The bacterial HTH-type transcriptional regulator GlnR poses a problem of mixed chemistry. At this site, its helices and loops place greasy side chains right beside charged ones, so a binder must contend both with groups that prefer burial and with groups that prefer water. The binder here is a nanobody (VHH). Every structure and effect described comes from computational prediction, not measurement.

Target sequence: MSLSKITAHMVKIDPDMPLYSIGVVEDILGIPQRILRTYEEKGVIRPSRSDTNRRLYSQTDLSKIQYVHYLTHIKKVNLSGVKEIFDLLGKIPAEAREIILAESEQEIQALSEEKKKILHEGAEDIEKEILTK

Starting nanobody: DVQLVESGGGVVQPGGSLRLSCVASGYTISSRDMGWYRQAPGKEREKVAHINKYGDTYYADSAKGRFTISRDESKNTVYLQMNSLRPEDTAAYYCRALGPFGFFEYWGQGTLVTVSS

Predicted structure:
Amino acid sequence: MSLSKITAHMVKIDPDMPLYSIGVVEDILGIPQRILRTYEEKGVIRPSRSDTNRRLYSQTDLSKIQYVHYLTHIKKVNLSGVKEIFDLLGKIPAEAREIILAESEQEIQALSEEKKKILHEGAEDIEKEILTK
Amino acid sequence: DVQLVESGGGVVQPGGSLRLSCVASGYTISSRDMGWYRQAPGKEREKVAHINKYGDTYYADSAKGRFTISRDESKNTVYLQMNSLRPEDTAAYYCRALGPFGFFEYWGQGTLVTVSS
Repeated sequence: MSLSKITAHMVKIDPDMPLYSIGVVEDILGIPQRILRTYEEKGVIRPSRSDTNRRLYSQTDLSKIQYVHYLTHIKKVNLSGVKEIFDLLGKIPAEAREIILAESEQEIQALSEEKKKILHEGAEDIEKEILTK
Repeated sequence: DVQLVESGGGVVQPGGSLRLSCVASGYTISSRDMGWYRQAPGKEREKVAHINKYGDTYYADSAKGRFTISRDESKNTVYLQMNSLRPEDTAAYYCRALGPFGFFEYWGQGTLVTVSS
């Protein structure tokens, strides 16, 4: 499931409004809650807090989490390395930063579309098996 | 480097209209979230309008039905059409651009709107 399709579904709300509990974020992104908590503990993601002190994430936070997860689990960068990458990105010209991040965004979207295609094909195979048995 | 330059502010009577423009350079707006914010003296900056990368819009309650955010990709420009202006709309208006993944944001220097008789 790609983030772009999630954000398209949620188009009429403020993308910066904190709306999603940590369990909902886990369901949307497929990232375990303990990993999401670690991102906050290490300061790479800073969700808002509700009146009862529960973590609330915005659509923008989901985008941030997706990039951090990509760096840690696809590019195999530990969280200390992620912090160094963010520091370096903040020191280069914004035009270069935008190019680098846009390339990562395209890679993440391509992976999400491939995953969606695999799930769709699997569902068709199950459906065919049911009908022939 | 990335720059956002607002224009179109000025002095207008209540009930009047203004169109604000935000011209981006070093940044392509067609696939990015853009927004308008305002800050009145002594008040917190508040979001007025937002247009996402798909063209869908959001408005604060204070702006709904009176303000329209739009973009012209050929001019790399975002607009805020403000109609039925009221004295409480008096503020500095700022353009905001959100980079990929939302880790970096860019702000203009602002344009002043004064609504008074």

Residues are numbered sequentially along each chain, not by an antibody scheme. Each trial is compared with the parent sequence, the best design up to that point.

## Trial 1: D56I/F103T/Y106Q

What happens when D56I/F103T/Y106Q alters CDR2 and CDR3 together?

Result: Predicted binding is about unchanged, and the parent sequence stays. Ile56 keeps the contact with target Val11. Thr103 retains target Lys64 but loses Tyr67 and Phe86, while Gln106 gives up hydrogen bonds to target Arg97 and Glu98. Binder Phe104 now reaches target Phe86, which may partly compensate.

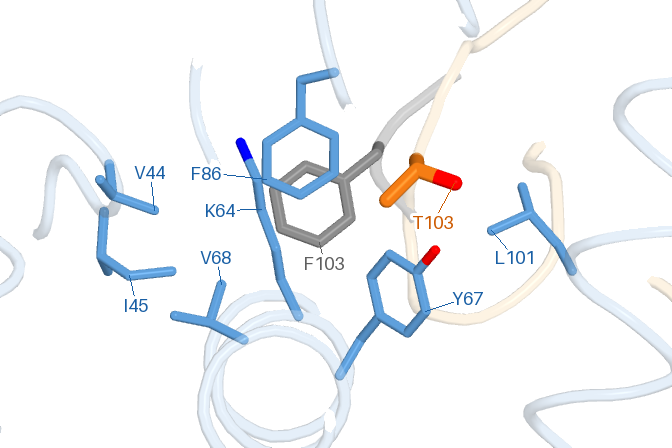
F103T is shown with the old side chain in gray, the new one in orange, and target residues including Lys64, Tyr67 and Phe86 in blue. In every panel, a dashed line is a polar contact in that particular model; the text counts only contacts that most of the models share.

## Trial 2: F101L

How does the single CDR3 swap F101L fare?

Result: It is predicted to diminish binding and is set aside. Binder Phe101 lies against target Ser63, Tyr67, Leu101, Ser104, Glu105 and Ile108. Leucine loses Ser63, Ser104 and Ile108, suggesting that in this parent sequence it covers the helical surface less fully than the ring does.

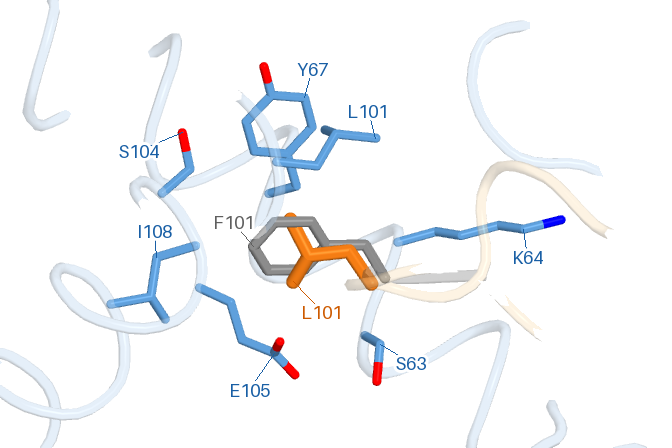
F101L appears among target Ser63, Tyr67, Leu101, Ser104, Glu105 and Ile108.

## Trial 3: F101L/G102M/F103L

What follows from three adjacent swaps, F101L/G102M/F103L?

Result: This design is predicted to bind more tightly and becomes the parent sequence. Where Gly102 only grazes the target, Met102 rests against target Pro15, Gln59, Thr60 and Ser63. Leu103 keeps target Lys64, Tyr67 and Phe86 and adds target Leu101. The binder's own Leu101 forms backbone hydrogen bonds to target Ser63 and Glu105. Flexible methionine plausibly fills space that glycine leaves empty, but its contribution is not isolated.

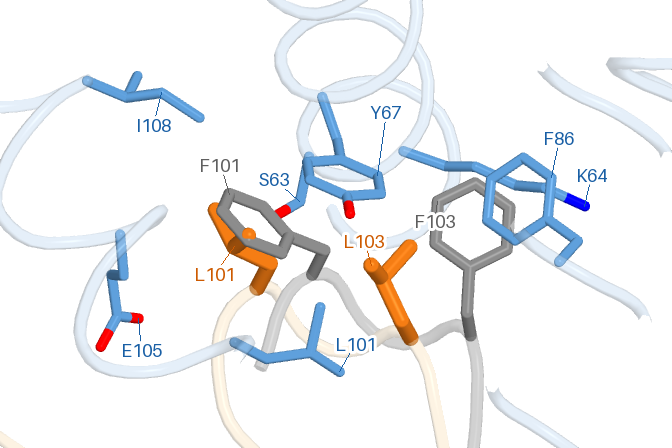
F101L and F103L are drawn with target Ser63, Lys64, Tyr67, Phe86 and Glu105.

## Trial 4: R32K/D33T/P100K

What does redistributing charge through R32K/D33T/P100K do?

Result: The combination comes out behind in the prediction and is dropped. In CDR1, Lys32 pairs with target Glu98 instead of Glu105, and Thr33 has no stable contact. In CDR3, Lys100 takes over the salt bridge to target Glu105. Framework Lys47 meanwhile loses its bridge to target Asp16, so the new charge pairs come with losses elsewhere.

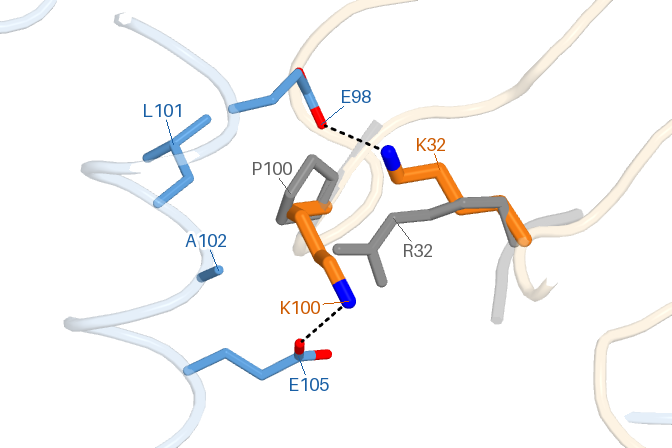
P100K and R32K are shown beside target Glu98, Leu101, Ala102 and Glu105.

## Trial 5: Y27F/Y54R/L98P

How does the design respond to Y27F/Y54R/L98P, a swap in each CDR?

Result: The set is predicted to impair binding severely and is not kept. Phe27 largely loses tyrosine's contact with target Glu98, Arg54 still meets target Val11, and Pro98 loses leucine's light touch on target Pro15 and Thr60. Binder Asp1 also loses hydrogen bonds to the target backbone. Proline may distort CDR3, though the blame cannot be assigned to one swap.

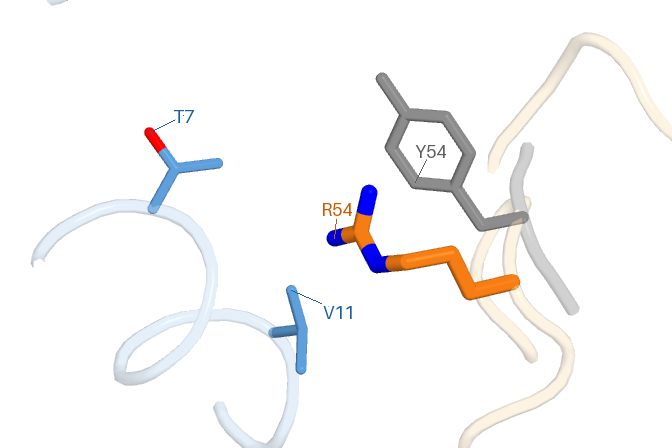
Y54R is shown near target Thr7 and Val11.

## Trial 6: L98N

What is the effect of a polar amide in CDR3, through L98N?

Result: The variant is predicted to bind more weakly, so Leu98 stays. Leucine only brushes target Pro15 and Thr60, and asparagine makes no lasting contact. Binder Leu101 also loses its backbone hydrogen bond to target Ser63, hinting that Leu98 helps position the loop.

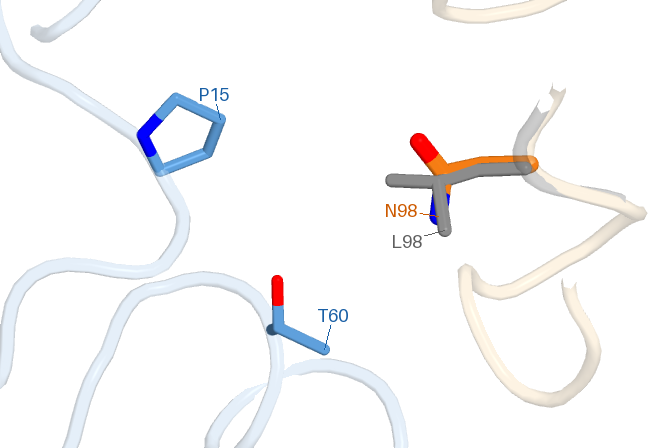
L98N appears with target Pro15 and Thr60.

## Trial 7: D33W

What does the large ring of D33W do in CDR1?

Result: The swap is predicted to be harmless but brings no gain, and Asp33 stays. Tryptophan sits against target Pro15, which aspartate hardly reaches. Binder His50 loses its own contact with that proline, so the new packing may amount to a trade.

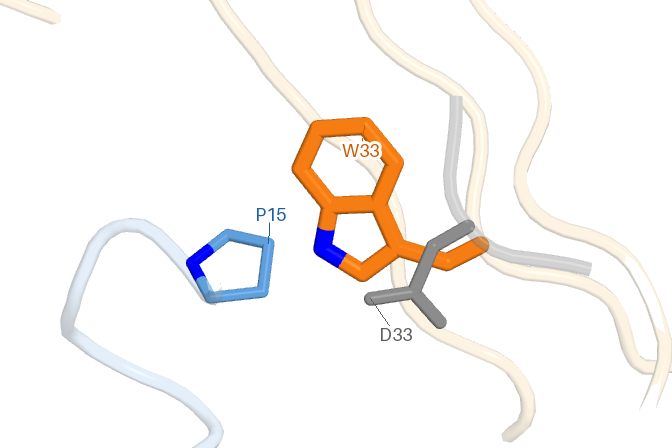
D33W is drawn next to target Pro15.

## Trial 8: L103S

How does L103S affect the design?

Result: It is predicted to be very harmful and is discarded. Binder Leu103 nestles among target Lys64, Tyr67, Phe86 and Leu101. With serine, the nanobody cannot be placed reliably, so its contacts are unknown. A small polar group probably suits this largely hydrophobic patch poorly, although threonine is tolerated in the different sequence context of trial 1.

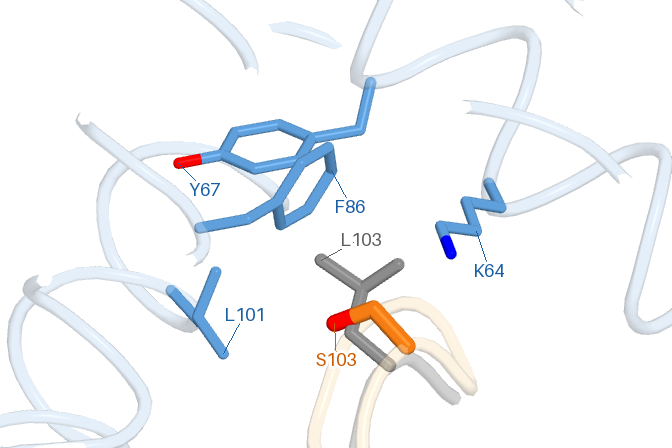
L103S is shown with target Lys64, Tyr67, Phe86 and Leu101.

## Trial 9: L98E

What happens when L98E puts an acid into CDR3?

Result: The design comes out far behind in the prediction, and Leu98 again stays. No dependable binding arrangement emerges. A charge may be costly where leucine borders target Pro15 and Thr60, or it may unsettle the loop, as asparagine seems to.

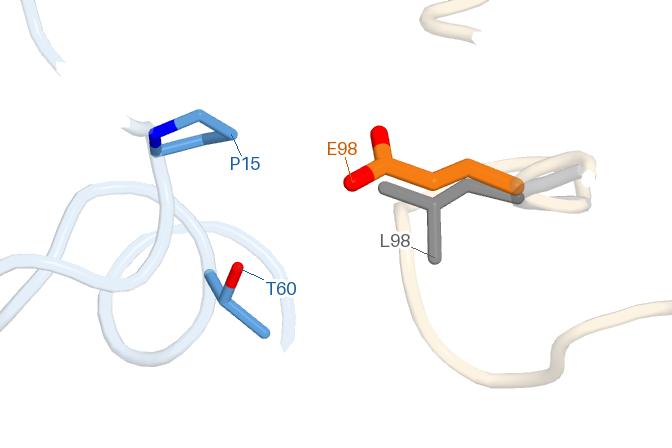
L98E is drawn alongside target Pro15 and Thr60.

## Trial 10: F104Y

What comes of adding a hydroxyl through F104Y?

Result: The prediction is roughly level, and Phe104 remains. Tyrosine preserves the ring's contacts with target Leu89, Arg97 and Leu101 while losing Gly90. Either aromatic side chain appears able to cover this helical surface.

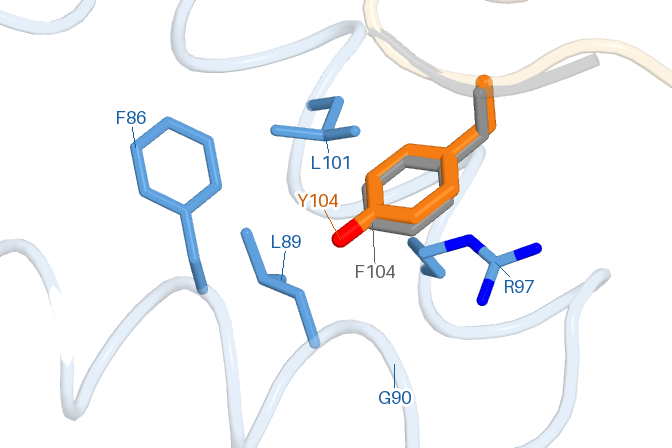
F104Y sits among target Phe86, Leu89, Gly90, Arg97 and Leu101.

## Trial 11: M102Y/L103V/F104V

How does reshaping CDR3 with M102Y/L103V/F104V turn out?

Result: These swaps are predicted to diminish binding greatly, and none is kept. Tyr102 loses target Pro15, Val103 loses target Lys64, and Val104 loses target Leu89 and Gly90. Valine is hydrophobic but short, so reach may matter as well as greasiness, though the three effects cannot be separated.

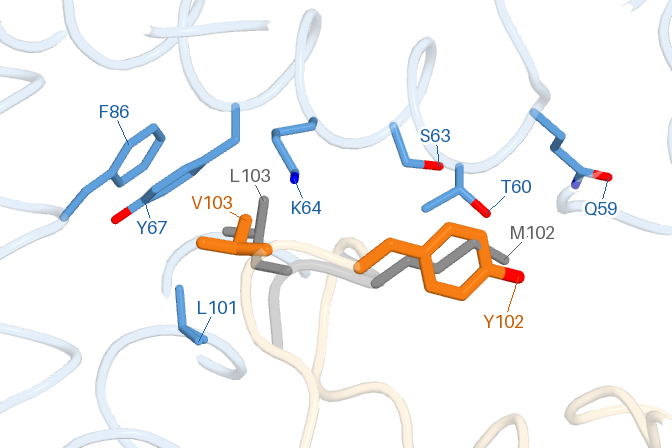
L103V and M102Y appear with target Gln59, Thr60, Ser63, Lys64, Tyr67 and Phe86.

## Trial 12: Y58E/L101F/L103F

What if two starting phenylalanines return alongside a CDR2 acid, in Y58E/L101F/L103F?

Result: The nanobody is predicted to bind far more weakly, and the parent sequence stands. In that parent, Tyr58 touches target Asp14 and both leucines touch target Tyr67. The variant's placement is too uncertain for comparison. Two rings flanking binder Met102 might crowd the loop, or glutamate might be at fault.

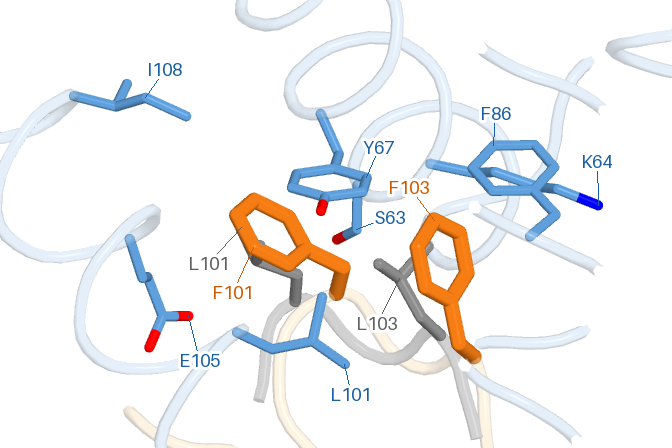
L101F and L103F are shown with target Lys64, Tyr67, Phe86, Leu101 and Ile108.

## Trial 13: Y58D

What does the shorter acid of Y58D do by itself?

Result: It is predicted to improve binding and joins the parent sequence. Whereas Tyr58 lies against target Asp14, Asp58 lies against target Ile13. Binder Pro100 gains contact with target Glu105, but binder Lys47 loses its salt bridge to target Asp16. These contacts do not readily explain the gain.

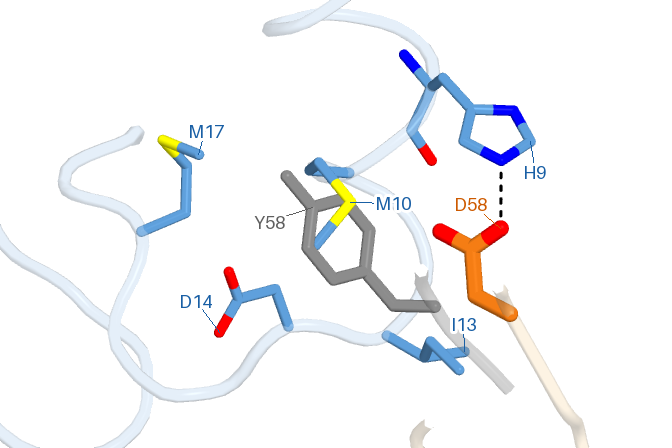
Y58D is drawn near target His9, Met10, Ile13, Asp14 and Met17.

## Trial 14: L103A

What is the outcome of L103A?

Result: Predicted binding is sharply impaired, so Leu103 is retained. Alanine loses target Lys64, Tyr67 and Phe86 and scarcely reaches target Leu101. Since alanine is nonpolar, this suggests that the serine result reflects lost bulk and not just added polarity.

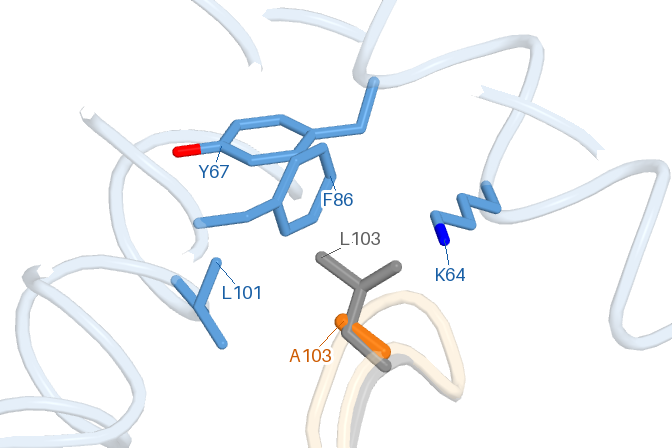
L103A appears among target Lys64, Tyr67, Phe86 and Leu101.

## Trial 15: P100A

How does replacing the CDR3 proline through P100A play out?

Result: The swap is predicted to boost binding and is carried forward. Ala100 still meets target Leu101 and Ala102. It gives up proline's packing against target Glu98 and Glu105 but gains a backbone hydrogen bond to Glu98. Unlike proline, alanine has a backbone NH and more freedom to turn, which may account for the gain.

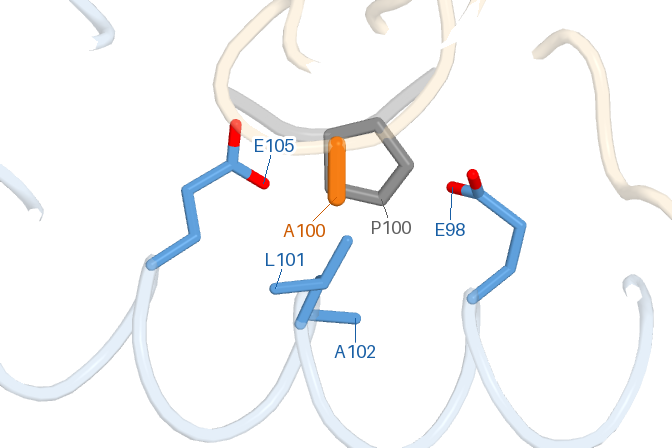
P100A is shown beside target Glu98, Leu101, Ala102 and Glu105.

## What this target wants

The best design overall carries Y58D/P100A/F101L/G102M/F103L. It comes out far ahead of the start in the prediction, with a confidently modelled interface.

Final nanobody: DVQLVESGGGVVQPGGSLRLSCVASGYTISSRDMGWYRQAPGKEREKVAHINKYGDTDYADSAKGRFTISRDESKNTVYLQMNSLRPEDTAAYYCRALGALMLFEYWGQGTLVTVSS

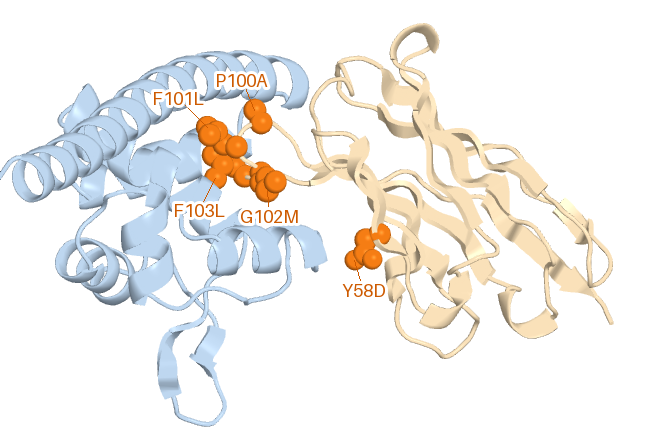
The whole final complex shows the target in pale blue, the binder in pale orange, and side chains that differ from the start as orange spheres.

The predictions favor a hydrophobic CDR3 stretch laid against the target's helices. Binder Leu101, Met102 and Leu103 succeed as a set, with methionine reaching target Pro15 and Thr60, and Leu103 covering the patch around target Tyr67 and Phe86. Binder position 104 accepts either phenylalanine or tyrosine, and position 100 does better with alanine, whose backbone bonds to target Glu98, than with proline.

Around this core, binder Arg32, Lys47 and Arg96 form modelled salt bridges to target Glu105, Asp14 and Asp16, respectively, although none is tested alone. The predictions also favor binder Leu98 despite its modest contact, and Asp58 over tyrosine for reasons that remain unclear. In this setting they disfavor very small side chains at binder position 103, polar or acidic ones at 98 and, less certainly, proline at 98 or valines at 103 and 104.